Side-chain chemistry of a minibinder for a DUF4258 protein

How does a helical binder cover a surface where oily methionine and phenylalanine side chains lie close to exposed backbone and positively charged arginines? Burying the oily groups is generally favorable, but polar groups that lose their water need new partners. The target here is a DUF4258 domain-containing protein from the Parcubacteria group, and the binder has 78 residues.

Target sequence: MSGKYDNLKIMKFKFPKNDDKYYWTNHVGRKMMFYGLSADRIKRVMRSPQRSENGIAEGTIAVMHPAGSKARPSEVWVMYQAPSKRGKGRKIVITAWRYPGISPVRDEIPIPADILEELKRDGIIK

Starting binder: MSKEAKKELKKLKKLVKKYEKEIKKADPEKFPDLLEQFAFYAELVKALEKDDVTLEFVKFLMKRIKGYKEDYEEGKKE

The two are predicted to dock like this:
């Protein structure tokens, strides 16, 4: 364990601060580091999504921006819990990932299996 | 703070400077996300101090930095 670097130390250095609009989970912080996704990028996806789907848990939303190039398209996905009733409160940013290619619109959201397992282990979803 | 991690961090910082000069020439229409992804890790590497690193984390960053350079080189051939 002493030879492993704690990504939370570095994420605290670069990790966005929680505020009255956004609460950033430890899980999304780890995915931001893994996928090279800045807080500003994630906020842009949530603010102006090209695609918006139900998330995998009650009260969650999954949103997407296209990424990559015309020759090698990809997508950036963000899943968050919507603000509570009356549109007040914070978005809870749960996770984010990159999808290689263009995911079909009518299929389930393209959430990676390892993220599903991590969210279950962390108690964020069933 | 291992002496090995400090040596690897030095190598990583030099590599970032070299690759930054090359990757900044990328055509943003061909490589719309490459610059953003590389810059994310490059800024982290520039901010790291010798006292704040483990060898494992430096190796992780090294793999990311080299991976984007390789992606850039392969993308140029297309």
């Amino acid at each position: 364990m002493s030879g492993k670097y704690d990504n939370l130390k570095i994420m605290k250095f670069k990790f966005p601060k929680n505020d009255d609009k956004y609460y950033w989970t430890n899980h999304v912080g780890r995915k931001m580091m893994f996928y090279g996704l800045s807080a500003d990028r994630i906020k842009r996806v949530m603010r102006s999504p090209q695609r918006s789907e139900n998330g995998i848990a009650e009260g969650t939303i999954a949103v997407m921006h296209p990424a990559g190039s015309k020759a090698r398209p990809s997508e950036v996905w963000v899943m968050y819990q919507a603000p509570s009733k009356r549109g007040k409160g914070r978005k809870i940013v749960i996770t984010a990932w990159r999808y290689p290619g263009i995911s079909p619109v009518r299929d389930e959201i393209p959430i990676p299996a390892d993220i599903l397992e991590e969210l279950k282990r962390d108690g964020i979803i069933k | 703070m291992s002496k090995e991690a400090k040596k690897e961090l030095k190598k990583l910082k030099k590599l970032v400077k070299k690759y930054e000069k090359e990757i900044k020439k990328a055509d943003p229409e061909k490589f719309p996300d490459l610059l953003e992804q590389f810059a994310f890790y490059a800024e982290l590497v520039k901010a790291l101090e010798k006292d704040d690193v483990t060898l494992e984390f430096v190796k992780f960053l090294m793999k990311r930095i080299k991976g984007y350079k390789e992606d850039y080189e392969e993308g140029k051939k297309e």

All structures and effects on binding come from computation, and none is measured in an experiment. Each step makes substitutions in the parent sequence, meaning the best binder so far, and is judged against it.

Q: Binder L48 in helix 2 rests against target I10, while F60 in helix 3 grazes target M33. Is the L48K, F60Q variant predicted to gain or lose affinity?

A: It loses a great deal of predicted affinity, and no reliable complex emerges. Making two hydrophobic positions polar is a plausible cause, though their effects cannot be separated.

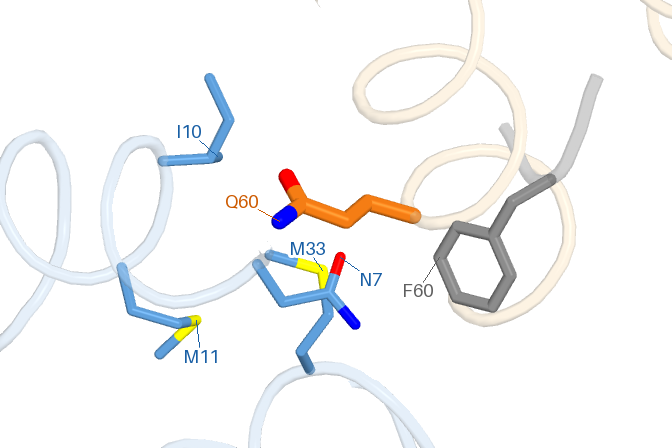
F60Q is overlaid on the earlier pose near target I10, M11 and M33, with the old side chain gray, the new one orange and target residues blue. Dashes in these pictures mark polar contacts in a single prediction; the discussion ignores those that don't recur across predictions.

Q: Binder D51, in a loop, just brushes target K9. Can D51E be regarded as beneficial for modelled binding?

A: Yes, and it joins the parent sequence. E51 has no lasting target contact, and binder P32 loses touch with target S69, so the contacts do not explain the gain.

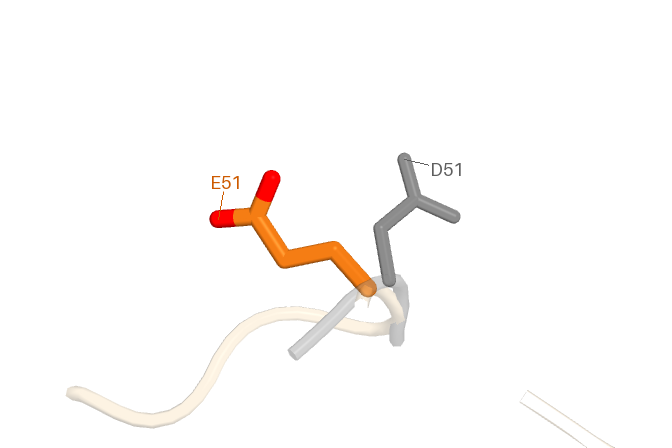
D51E is shown with the old binder overlaid on the new pose and no target residue near enough to draw.

Q: Binder P32, in helix 2, lightly touches target G68. Is the P32D variant predicted to be a stronger binder?

A: Yes, much stronger in the prediction, and P32D is carried forward. D32 makes no steady target contact, while binder E36 loses packing against target R41 and binder Q37 loses a hydrogen bond to target R98. The benefit may be indirect, through a freer backbone or extra negative charge near these arginines.

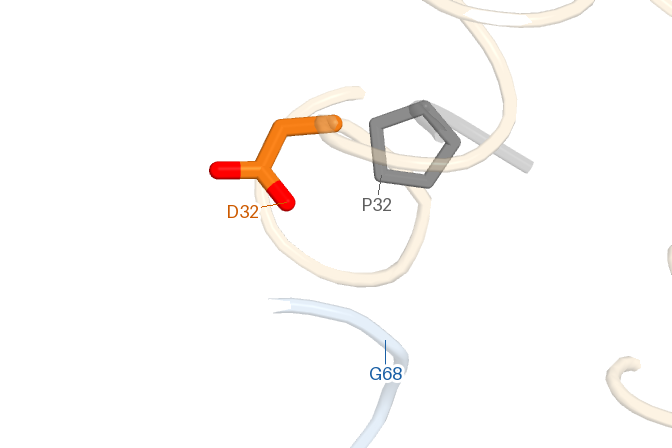
P32D is shown beside target G68.

Q: Binder Y41, in helix 2, hydrogen-bonds to the backbone of target M33, F34 and G36. Assume Y41L is introduced. Is binding predicted to drop?

A: Yes, sharply. L41 holds no steady contact, and binder F40, E43 and L44 pick up contacts with target F13. Leucine's side chain cannot hydrogen-bond, which probably leaves that stretch of backbone without a partner.

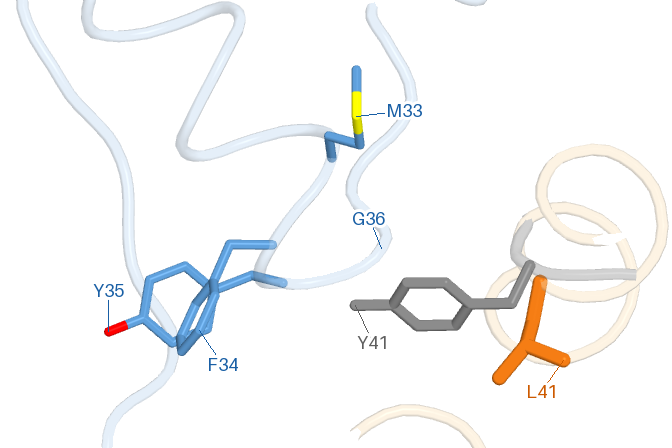
Y41L is shown with target M33, F34, Y35 and G36.

Q: Binder E36, in helix 2, forms salt bridges with target R41 and R44, and binder F60 now lies against target Y5, M33 and F34. Does the E36W, F60Y variant gain or lose predicted affinity?

A: It loses heavily and cannot be placed on the target with confidence. Removing the arginines' acidic partner is a likely reason, but F60Y may contribute.

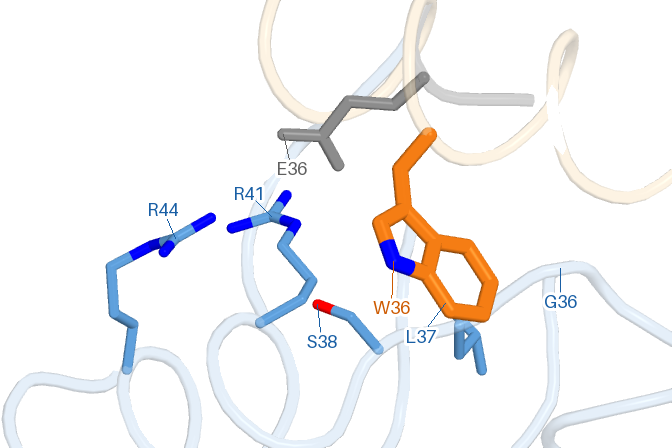
E36W is shown with target S38, R41 and R44.

Q: Binder D33, in helix 2, pairs with target R41 and R98 and hydrogen-bonds to the backbone of target G68. Is D33S expected to benefit binding?

A: No, it is predicted to be very detrimental, with no dependable bound arrangement. Serine is polar but short and uncharged, which suggests that the carboxylate matters.

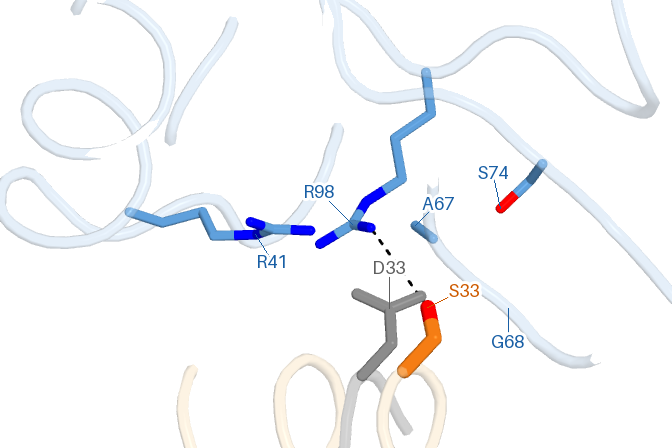
D33S is shown with target R41, G68 and R98.

Q: Binder R64, in helix 3, hydrogen-bonds to the backbone of target F34. Is the R64E variant modelled as a stronger binder?

A: No, it is modelled as far weaker, and its placement is uncertain. Arginine can donate a hydrogen bond to a backbone carbonyl, whereas glutamate would probably repel that oxygen.

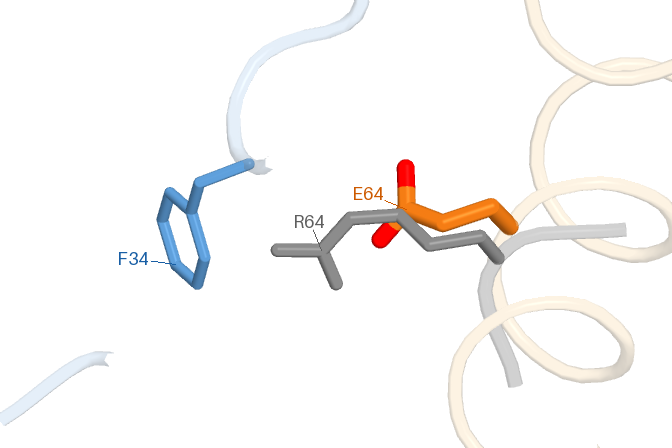
R64E is shown beside target F34.

Q: Binder F40, in helix 2, nestles among target K14, M33, G36, L37 and S38. With F40I in place, is binding predicted to drop?

A: Yes, steeply, and no convincing complex forms. Isoleucine is also hydrophobic, but its branched shape probably cannot cover the surface that a flat ring does.

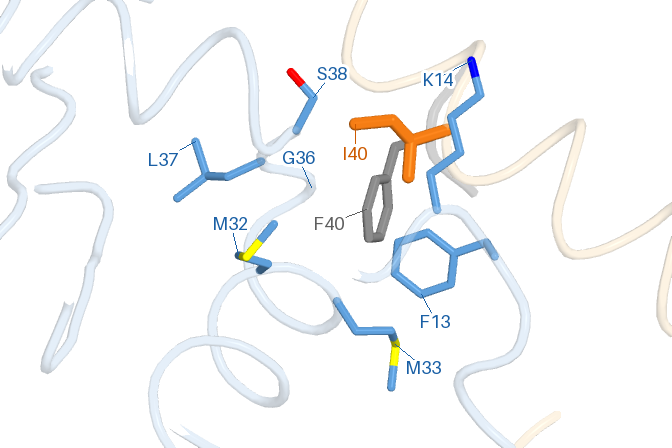
F40I is shown with target K14, M33, G36, L37 and S38.

Q: Binder D33 bridges target R41 and R98, and binder E43, further along helix 2, pairs with target K14. Does predicted affinity rise or fall with D33W and E43Q?

A: It falls a long way, leaving no trustworthy pose. Both substitutions remove a salt-bridging charge, so either or both could be responsible.

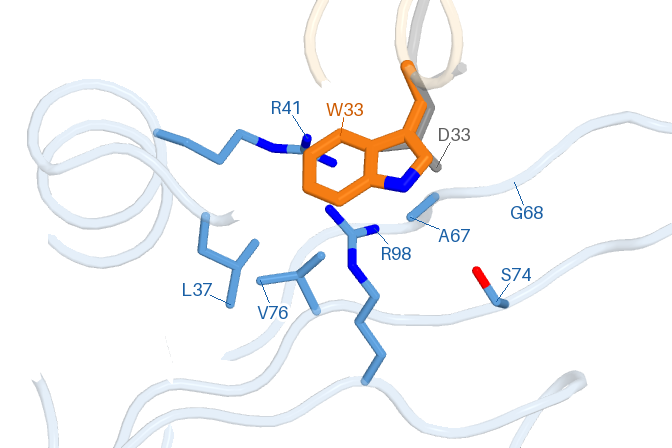
D33W is overlaid on the earlier pose near target R41, G68 and R98.

Q: Binder Q37, in helix 2, leans against target R98. Can Q37E be regarded as beneficial for predicted engagement?

A: No, it is strongly detrimental. E37 gains a salt bridge to target R98, but binder D33 loses its own, and binder Y41 loses packing against target M33. The two acids may compete for one arginine, so a new salt bridge need not be a net gain.

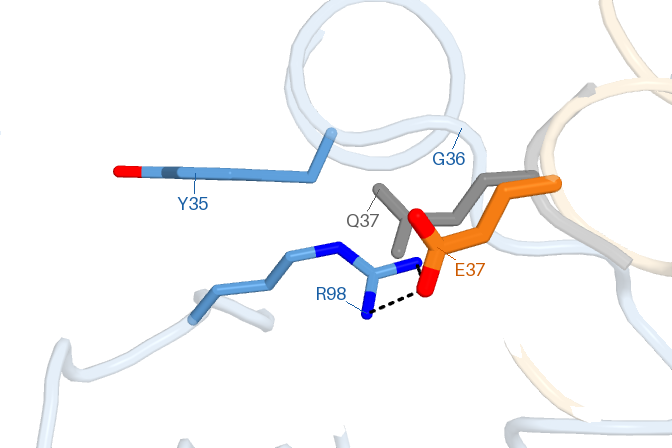
Q37E is shown with target Y35, G36 and R98.

Q: Binder Y41 bonds to the target backbone, and L44, a helical turn away, touches target I10, K14 and M33. Is the Y41H, L44P variant predicted to bind more strongly?

A: No, it is predicted to bind about as well, so the parent sequence stays. H41 keeps a hydrogen bond to the backbone of target M33, P44 meets target F13, and binder R64 gains packing against target F34. Histidine may partly stand in for tyrosine as a ring that donates a hydrogen bond. Proline usually disrupts a helix, and the contacts do not explain its tolerance here.

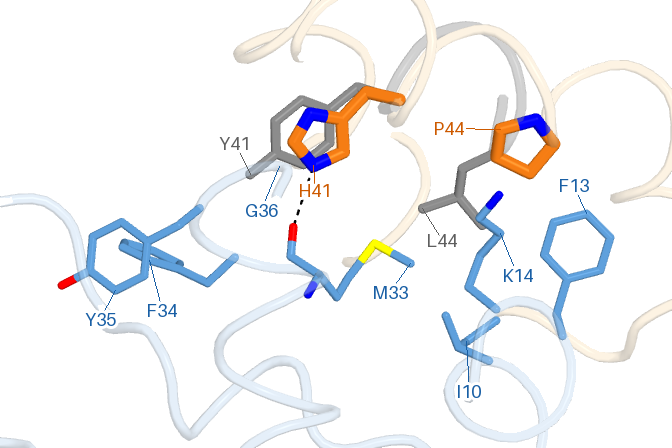
Y41H and L44P are shown with target I10, F13, K14, M33 and F34.

Q: Assume F40L replaces the binder ring that spans target K14, M33 and G36 through S38. Is binding predicted to drop?

A: Yes, by a wide margin. L40 reaches only target G36 and L37, and binder D33 and Y41 lose some packing. New polar contacts, from binder E36 to target S38 and binder D71 to target R72, apparently cannot make up for the reduced coverage.

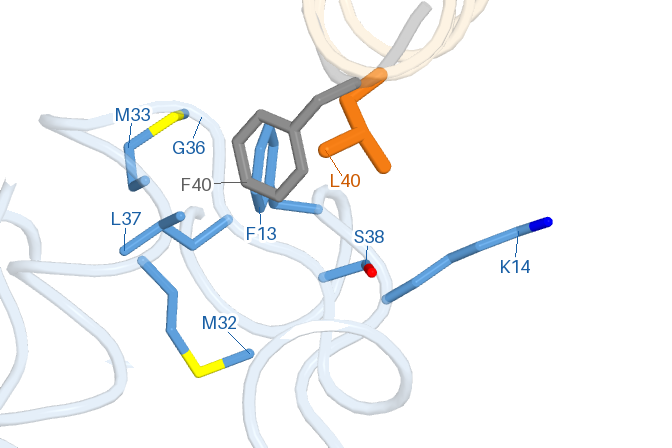
F40L is shown with target M33, G36, L37 and S38.

Q: Binder A47, in helix 2, sits against target F13. Does the A47I variant gain or lose computed affinity?

A: It loses a great deal. I47 still touches target F13, and the other contacts are unchanged, so they offer no explanation. A rigid, branched side chain may fit this helical position poorly.

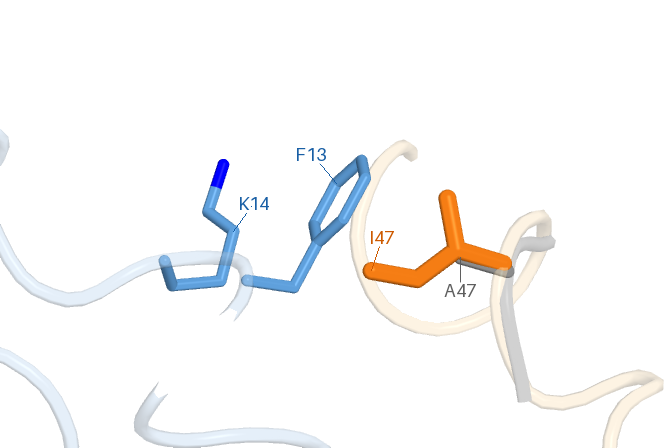
A47I is shown with target F13 and K14.

Q: Besides pairing with arginines, binder D33 lies against target A67 and G68. Can D33Y be expected to help binding?

A: No, the predicted harm is large, and the binder finds no well-defined position. As with serine, a hydroxyl seems unable to replace the negative charge.

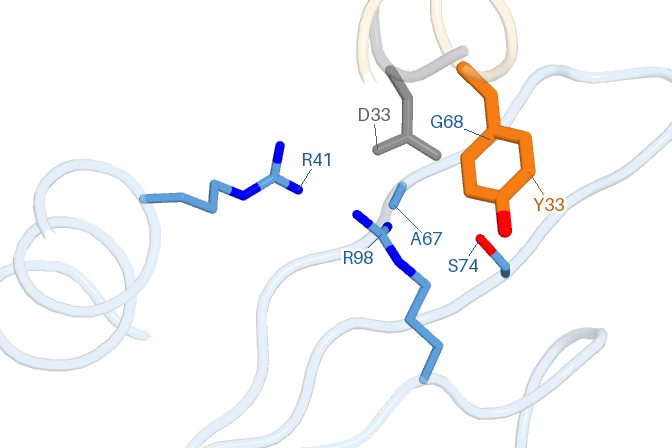
D33Y is shown with target R41, A67, G68 and R98.

Q: Binder F57, in helix 3, contacts target Y5, I10 and M33, while binder D33 holds target R41 and R98. Is the D33W, F57V variant a stronger binder in the prediction?

A: No, it is predicted to be much weaker, with no reliable pose. The other results at position 33 suggest that losing aspartate is enough to cause this, leaving the effect of F57V unknown.

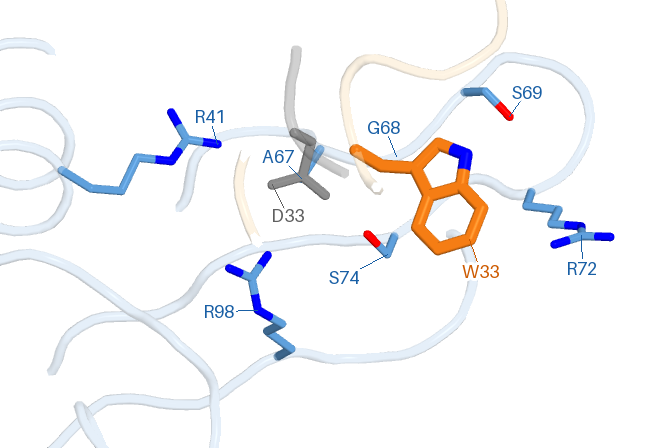
D33W is shown with target R41, G68, R72 and R98.

Q: Suppose F40Y adds a hydroxyl to the binder ring lying on target K14, M33 and G36 through S38. Is binding predicted to drop?

A: Yes, though less severely than with leucine or isoleucine. Y40 keeps target M33, G36 and L37 but loses K14 and S38, and binder Y41 and F60 lose packing against target M33. The ring probably preserves part of the fit while the hydroxyl disturbs it.

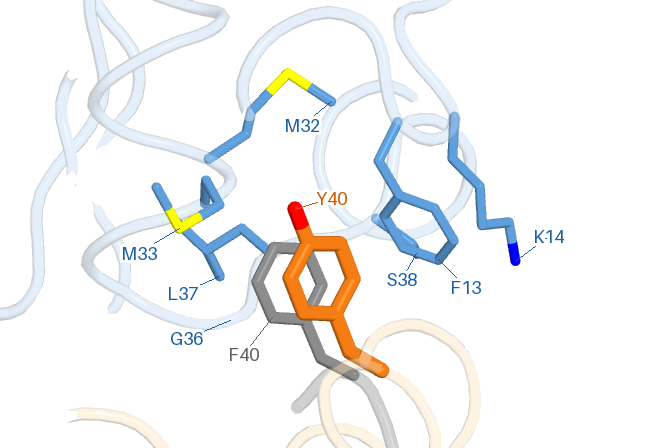
F40Y is shown with target K14, M33, G36, L37 and S38.

Q: Binder F40 and Y41 together cover the target around M33 and G36. Is the F40Q, Y41N variant expected to gain or lose affinity?

A: The expected loss is large, and the complex cannot be modelled with confidence. The amides can hydrogen-bond but presumably lack the rings' packing surface, though neither substitution is tested alone.

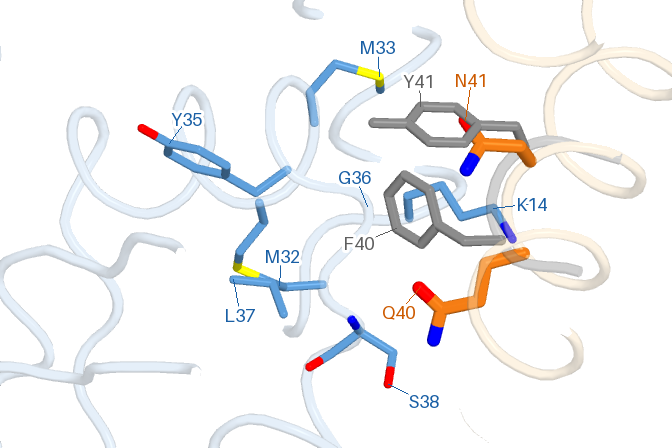
F40Q and Y41N are overlaid on the earlier pose near target M33, Y35, G36 and L37.

Q: Binder A47 offers a methyl group to target F13. Can A47D be regarded as beneficial for modelled binding?

A: No, it is about neutral and is not kept. D47 trades the F13 contact for a salt bridge with target K14, and binder E51 reaches target I10. The gains and losses may roughly cancel.

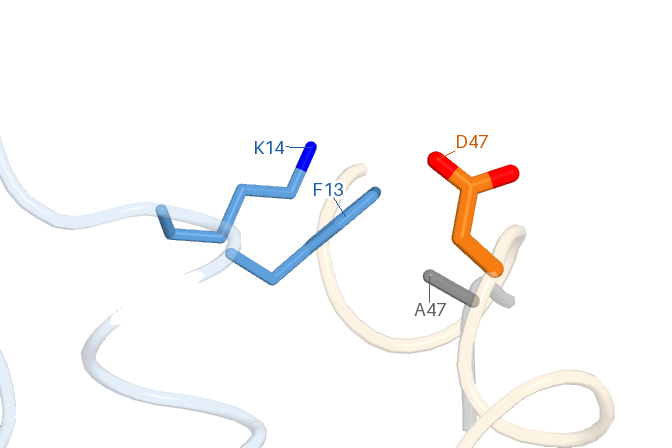
A47D is shown with target F13 and K14.

Q: Binder Q37 touches target R98, and binder F57 rests on target Y5, I10 and M33. Is the Q37I, F57I variant predicted to be a stronger binder?

A: Yes, stronger in the prediction, and it becomes the parent sequence. The binder shifts, with I37 still against target R98 and I57 now on target L8 and M11. Binder F40 gains target F15, and binder L48 and E51 gain target F13, while binder Y41 and L44 give up some packing. The hydrophobic surfaces may mesh better, but neither substitution can take the credit alone.

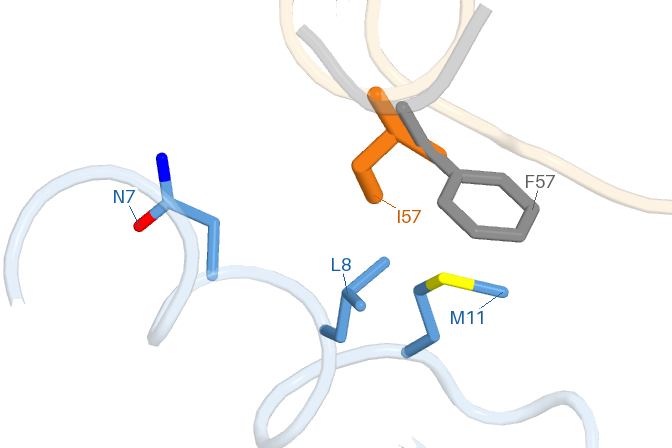
F57I is shown near target N7, L8 and M11, with the old binder overlaid on the new pose.

The best design overall carries P32D, Q37I, D51E and F57I. Its complex is confidently modelled, and its predicted binding is far better than that of the start.

Final binder: MSKEAKKELKKLKKLVKKYEKEIKKADPEKFDDLLEIFAFYAELVKALEKEDVTLEIVKFLMKRIKGYKEDYEEGKKE

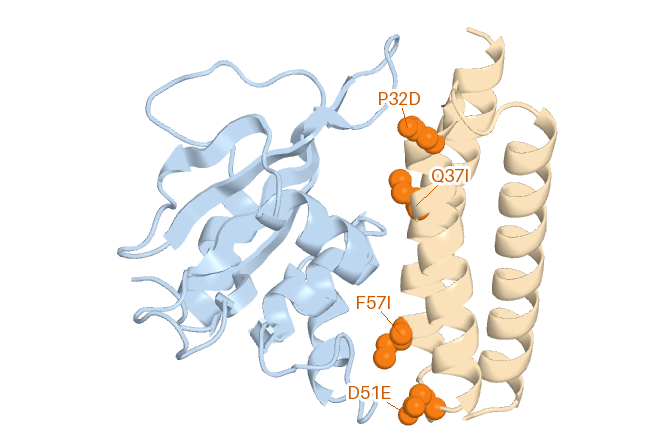
The whole final complex is shown with the target pale blue, the binder pale orange and the side chains that differ from the start as orange spheres.

The predictions favor a binder whose helix 2 presents acids to the target's arginines and rings to the surface around target M33 and G36. That means aspartate at binder position 33 for target R41 and R98, and probably glutamate at 36 for target R41 and R44. Phenylalanine is the best residue tried at binder position 40. Binder Y41 and R64 supply hydrogen bonds to the target backbone, with histidine tolerated at 41 alongside L44P.

Around this core, the predictions favor binder D32 and E51, the I37 and I57 pair, alanine or aspartate at 47 and, less certainly, hydrophobic residues at 48 and 60. They argue against removing the charge at 33, placing a competing acid at 37, replacing the rings at 40 or 41 with aliphatic side chains, putting isoleucine at 47, or reversing the charge at 64.